Q: What is the target?

A: A DUF6894 domain-containing protein from Nitrobacteraceae, possibly just one domain of it. The binder is a nanobody.

Q: Here are the sequences, each numbered sequentially rather than by an antibody scheme.

Target: MPRYYFDLIDGKTVPDVAGQLLRDTGVAIRVADKLARDIYKIRPELRDKDYAISVRDEAGDEVHRADVAASDAMHERD

Starting nanobody: QVQLQESGGGLVQAGGSLRLSCAASGSFEGYTSWTWYRQAPGKQREWVATMDFFGGTKYASSVEGRFTLSRDNAKNTVYLQMNSLKPEDTAVYYCNLDTDDEDYWGQGTQVTVSS

Backbone model:
Amino acid sequence: MPRYYFDLIDGKTVPDVAGQLLRDTGVAIRVADKLARDIYKIRPELRDKDYAISVRDEAGDEVHRADVAASDAMHERD
Amino acid sequence: QVQLQESGGGLVQAGGSLRLSCAASGSFEGYTSWTWYRQAPGKQREWVATMDFFGGTKYASSVEGRFTLSRDNAKNTVYLQMNSLKPEDTAVYYCNLDTDDEDYWGQGTQVTVSS
Repeated sequence: MPRYYFDLIDGKTVPDVAGQLLRDTGVAIRVADKLARDIYKIRPELRDKDYAISVRDEAGDEVHRADVAASDAMHERD
Repeated sequence: QVQLQESGGGLVQAGGSLRLSCAASGSFEGYTSWTWYRQAPGKQREWVATMDFFGGTKYASSVEGRFTLSRDNAKNTVYLQMNSLKPEDTAVYYCNLDTDDEDYWGQGTQVTVSS
């Protein structure tokens, strides 16, 4: 079962040292998108910044990135 | 399947302290956050506190400064340290574990604060 790491990034990195064992990259994408939404909801001081969740696989490659402010939807929400 | 078990509730006098635990057992995947809720008789369930994946915490204004979340990821357990308890804190306390797909609830633990 592959391991994925979920780092919080805003120019510097808050690394996920332990990671999670997840079935596949599809699950990892859903986790990352939910982590970003959770931060948006409970950490309003981070909404106006460029925070993102970076998903890394065990090879160290970034396989997904989720913006905390739901940046892809920001124009539609505002 | 995931099961959550709360513990640490009980009867305490006003001004006292309790520490609640919520332990997850079974298999779960894709966890995102831990939340405590409470429900007093005849009232709606009330959000108490949340810890996100990165350890960030937020508290309801009624408990901020008195309650503290912590966790032990090796034990799949979250804790709620409750200090300076008031009779208004009397409720059944529920933990919730959120994941990428669905969330899970414990059965609750009773906290009773006497004056």

Where is the site?

A: It runs along a target helix bearing hydrophobic Val27, Val31, Leu35, Ile39 and Ile42 and charged Arg30, Lys34 and Asp38. Nearby are strand residues Phe6, Leu8 and Ile53, and loops carrying Asp16, Gln20, Arg23 and Arg43. All structures and changes in binding here are predictions, not measurements.

Q: In CDR1, binder Gly30 hydrogen-bonds through its backbone to target Gln20, and binder Thr32 rests on target Lys34 and Leu35. How would you categorise G30A with T32S?

A: Affinity-reducing, by prediction. No reliable pose emerges, so neither mutation can be singled out. The start remains the parent sequence.

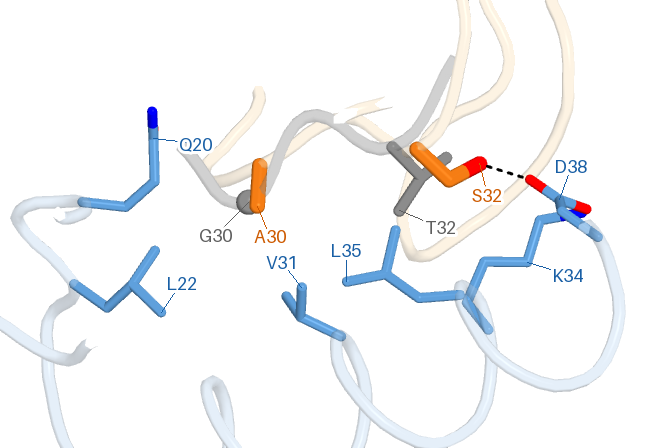
G30A and T32S near target Gln20, Lys34 and Leu35, with old side chains gray, new ones orange and target residues blue. Each close-up shows one of several predicted models, with close polar atoms joined by dashes; the text counts only contacts that most of the models share.

Q: Binder Tyr31 lies against target Gln20 and makes a backbone hydrogen bond to it. Is Y31F harmful or helpful?

A: Helpful, the prediction suggests, and this mutant becomes the parent sequence. The hydrogen bond stays while the packing goes, so the contacts don't explain the gain.

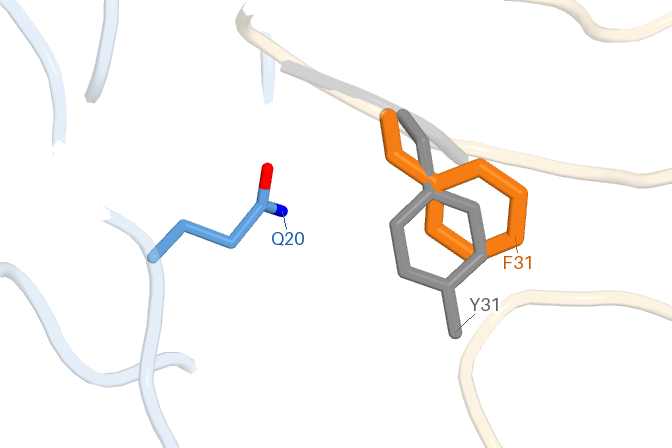
Y31F beside target Gln20.

Q: Binder Gly30 bonds to target Gln20, and Asp98 in CDR3 forms a salt bridge with target Lys34. Would you expect G30R with D98N to destabilise the complex?

A: Yes, it is likely much destabilised, with no dependable pose. Losing the charge pair or crowding the glycine's position could be responsible.

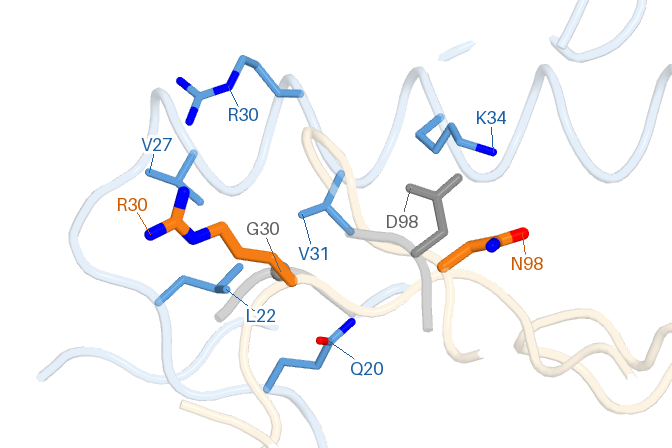
G30R and D98N near target Gln20, Arg30 and Lys34.

Q: Binder Ser33 only grazes target Asp38. How does S33A classify?

A: As affinity-reducing in the model. Alanine grazes Asp38 too, and binder Thr50 replaces Asp52 against target Ile42, which hardly explains the loss.

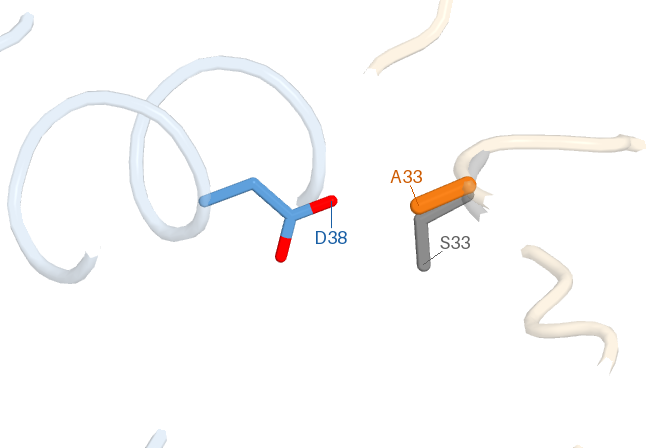
S33A beside target Asp38.

Q: Binder Thr32 sits against target Val31, Lys34 and Leu35. Does T32L harm or help?

A: Neither, apparently: predicted binding is about the same, so the parent sequence stays. Leucine keeps Lys34 and Leu35 but not Val31, and gains and losses elsewhere may cancel.

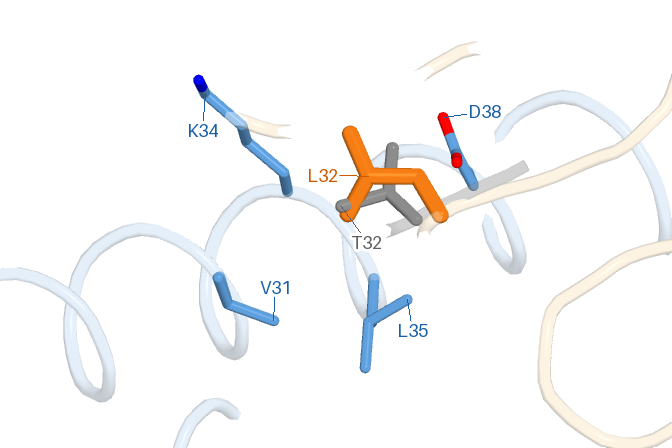
T32L with target Val31, Lys34 and Leu35.

Q: In CDR2, binder Phe53 contacts target Phe6, Asp16, Gln20 and Leu35. Would F53L destabilise the complex?

A: Yes, a large destabilisation is predicted. Leucine retains only Phe6 and Leu35, probably lacking the ring's reach to the target loop.

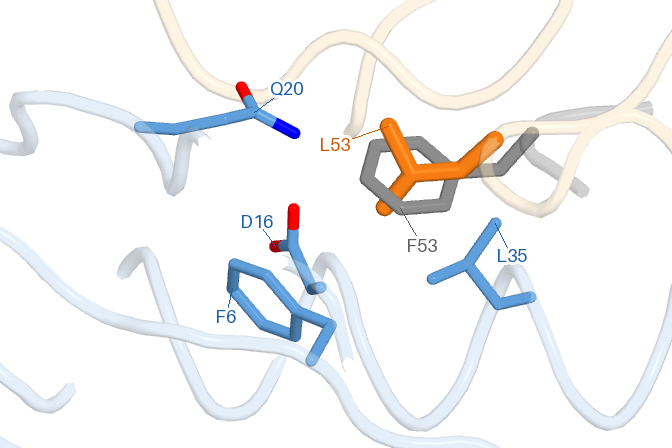
F53L among target Phe6, Asp16, Gln20 and Leu35.

Q: Binder Asp100 touches target Arg30 and Val31, forming a salt bridge with the arginine. Which category fits D100F?

A: Affinity-enhancing, as computed, and it is carried forward. The ring covers target Val27 as well as Arg30 and Val31, while binder Asp101 takes over the salt bridge. This hydrophobic stretch of helix plausibly suits a ring better than a carboxylate.

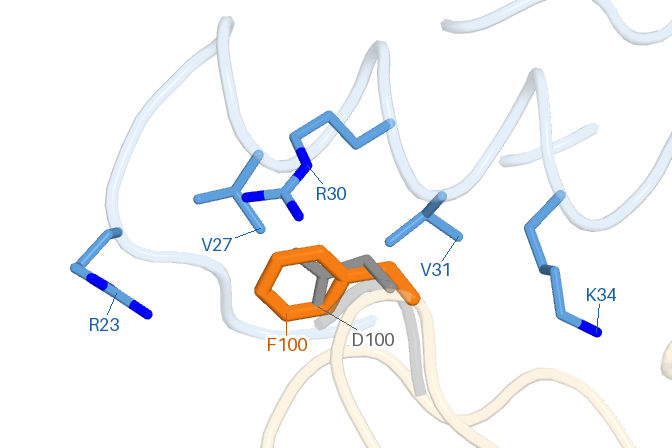
D100F with target Val27, Arg30 and Val31.

Q: Binder Thr32 rests on target Lys34 and Leu35, while binder Gly56 skims target Ile42 and Arg43. Is T32I with G56A harmful or helpful?

A: Very harmful, by prediction. Isoleucine adds contact with target Asp38 and alanine meets Arg43, but binder Phe54 loses target Leu35 and the Asp101 salt bridge disappears. Either mutation might be displacing its neighbours.

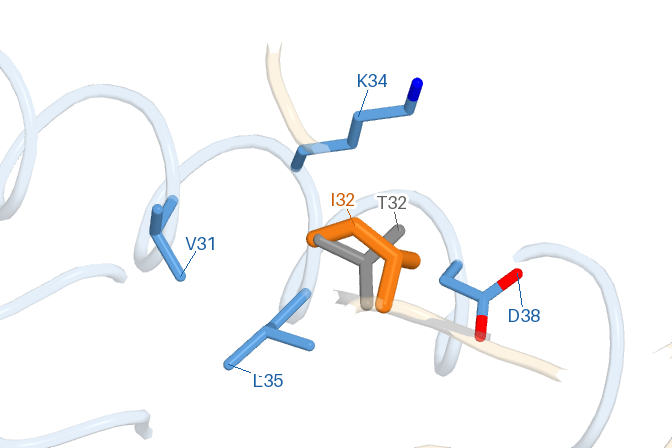
T32I near target Lys34, Leu35 and Asp38.

Q: Binder Phe54 nestles among target Phe6, Asp7, Leu8, Leu35, Ile39 and Ile53. Should F54S destabilise the complex?

A: Yes, likely severely, and no convincing pose is found. A small polar side chain presumably leaves this hydrophobic pocket empty.

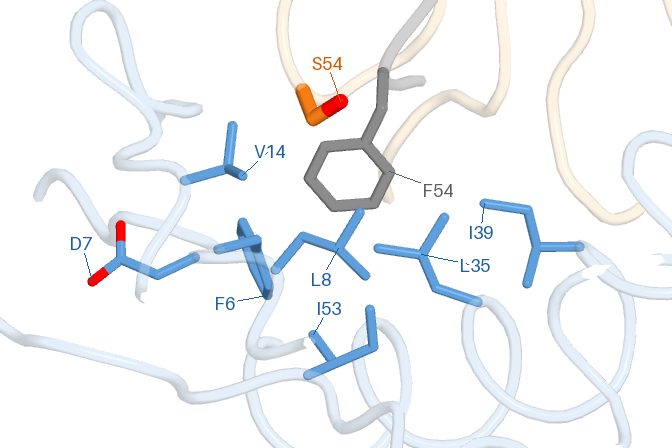
F54S with target Phe6, Leu8, Leu35, Ile39 and Ile53.

Q: How would you categorise F54L, in that same pocket?

A: Strongly affinity-reducing, in the prediction. Leucine loses the pocket contacts and lies against target Asp16 instead. Hydrophobicity alone seems insufficient without the ring's size and shape.

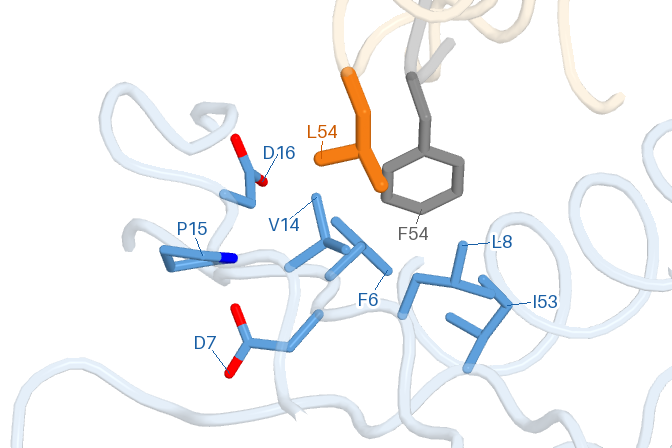
F54L near target Phe6, Leu8 and Asp16.

Q: Binder Phe31 makes a backbone bond to target Gln20, and binder Phe100 covers target Val27, Arg30 and Val31. Is F31I with F100L harmful or helpful?

A: Markedly harmful, the model suggests. Isoleucine keeps the bond, but leucine no longer reaches Val27. That may contribute, though the two mutations cannot be separated.

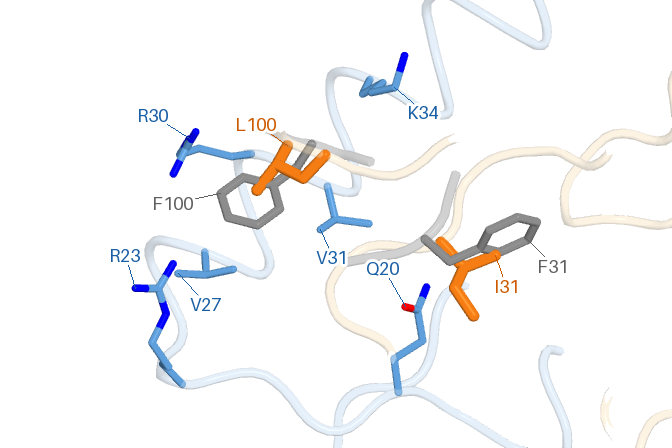
F31I and F100L with target Gln20, Val27, Arg30 and Val31.

Q: Binder Phe54 occupies the pocket around target Phe6, Leu8 and Ile39. Would you expect F54G to destabilise the complex?

A: Yes, the expected loss is large, and the pose is uncertain. Glycine offers nothing to fill the pocket and may also loosen the loop.

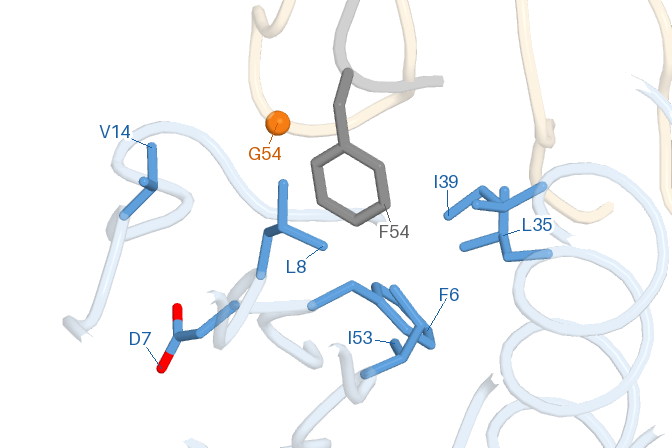
F54G with target Phe6, Leu8, Leu35 and Ile39.

Q: Binder Phe53 now contacts target Phe6, Asp16 and Leu35, and binder Gly56 brushes target Ile42 and Arg43. How does F53Y with G56L classify?

A: As affinity-enhancing, by prediction, and both mutations join the parent sequence. Tyrosine keeps the ring's contacts, adds target Gln20 and hydrogen-bonds to Asp16. Leucine reaches target Ile39, and binder Lys58 settles against Arg43. The polar bond, the hydrophobic contact or both could explain the gain.

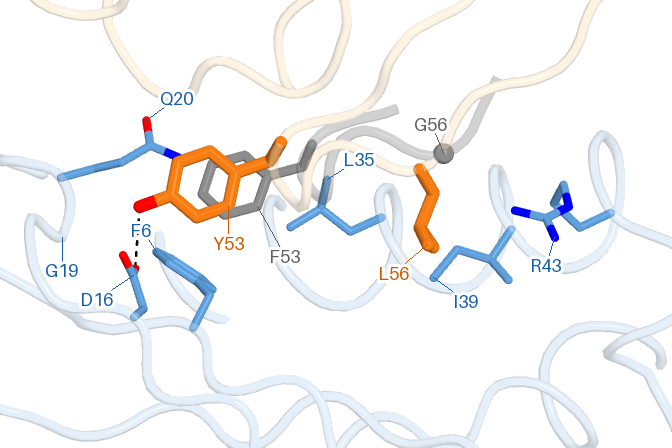
F53Y and G56L with target Phe6, Asp16, Gln20, Leu35 and Ile39.

Q: Binder Leu56 leans on target Ile39, and binder Thr99 has only slight contact with target Lys34. Does L56F with T99N harm or help?

A: It harms, according to the prediction. Phenylalanine spreads over target Leu8, Ile39, Ile42, Arg43 and Leu46, and asparagine stays marginal, while binder Lys58 loses Arg43. The wider contact doesn't account for the decline, and either mutation could cause it.

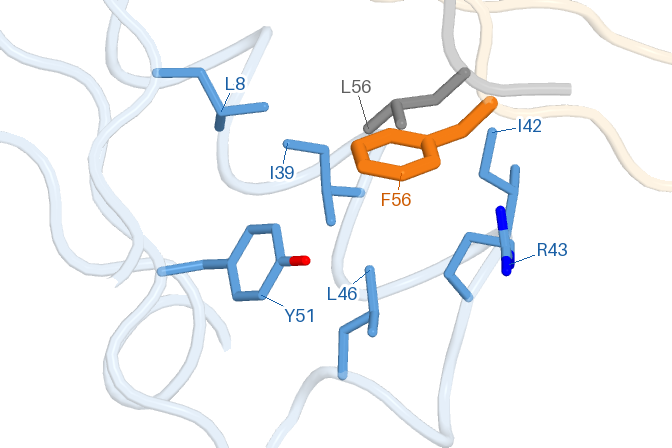
L56F among target Leu8, Ile39, Ile42, Arg43 and Leu46.

Q: Binder Ser33 grazes target Asp38. Binder Tyr53 contacts target Phe6, Gln20 and Leu35 and bonds to Asp16. Would S33T with Y53N destabilise the complex?

A: Yes, it is likely greatly destabilised. Threonine presses on Asp38, while asparagine bonds to Gln20 and keeps Leu35 but loses Phe6 and Asp16. The missing ring is a plausible cause, echoing F53L, though threonine may contribute.

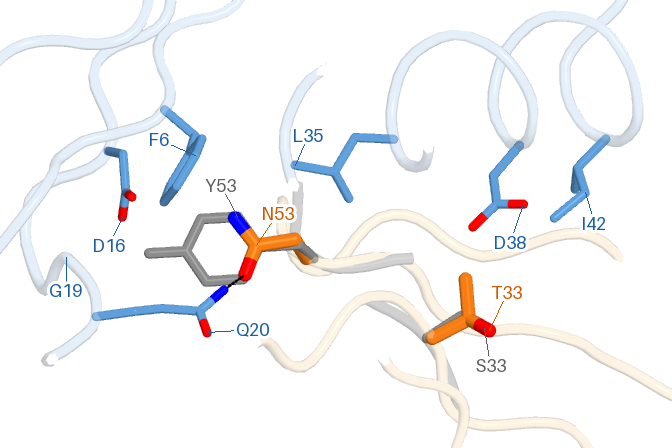
S33T and Y53N with target Phe6, Asp16, Gln20, Leu35 and Asp38.

Q: Binder Tyr53 has those same contacts, and binder Thr57 just reaches target Arg43. How would you categorise Y53V with T57S?

A: Sharply affinity-reducing, as modelled. Valine keeps only target Leu35, serine makes no lasting contact, and binder Thr50 and Leu56 lose target Ile42 and Ile39 respectively. Ring loss is again suspect, though not isolated.

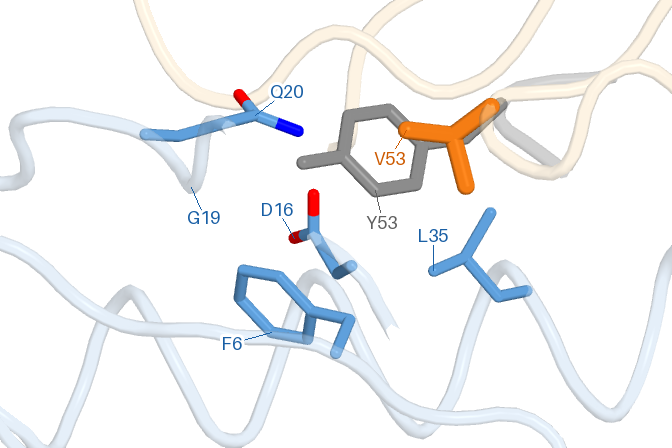
Y53V with target Phe6, Asp16, Gln20 and Leu35.

Q: Binder Glu29 touches target Leu22 and holds Arg23 by a salt bridge and a hydrogen bond to its backbone. Binder Phe54 fills its pocket. Is E29S with F54L harmful or helpful?

A: Very harmful, by prediction. Serine only skims target Leu21 and Leu22, and the new leucine keeps just target Phe6. F54L alone gives a large predicted loss in an earlier parent sequence, so the cost of E29S is unclear.

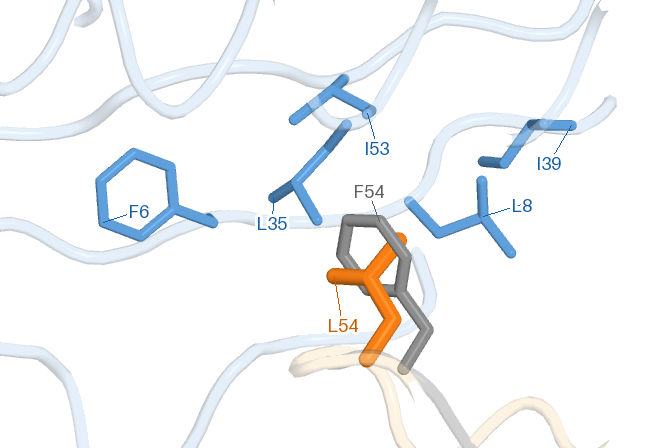
F54L with target Phe6, Leu8, Leu35, Ile39 and Ile53.

Q: Which design is best overall?

A: The one carrying Y31F, F53Y, G56L and D100F. It is predicted to bind far better than the start, with a confidently modelled interface.

Final nanobody: QVQLQESGGGLVQAGGSLRLSCAASGSFEGFTSWTWYRQAPGKQREWVATMDYFGLTKYASSVEGRFTLSRDNAKNTVYLQMNSLKPEDTAVYYCNLDTFDEDYWGQGTQVTVSS

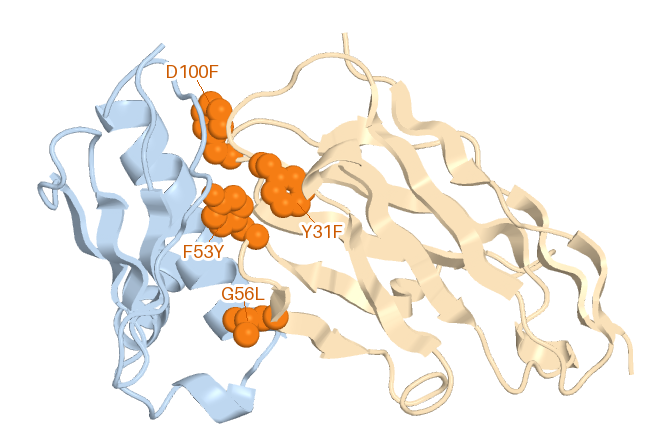
The final complex, with the target pale blue, the binder pale orange and side chains that differ from the start as orange spheres.

Q: What does this target want from a binder?

A: The predictions favor aromatic rings at three binder positions. Phe54 fills the pocket of target Phe6, Leu8, Leu35, Ile39 and Ile53. Tyr53 spans target Phe6 and Leu35 while bonding to Asp16. Phe100 covers target Val27, Arg30 and Val31. They also favor phenylalanine over tyrosine at binder position 31, and leucine at 56 when paired with Tyr53.

Around this core, the best design keeps binder Glu29 paired with target Arg23 and binder Asp98 with target Lys34, though neither is tested alone. Binder position 32 accepts threonine or leucine.

The predictions argue against smaller, non-aromatic side chains at binder positions 53 and 54, and against alanine at 33. Replacing binder Gly30 or Phe100 also looks risky, although that evidence comes only from double mutants.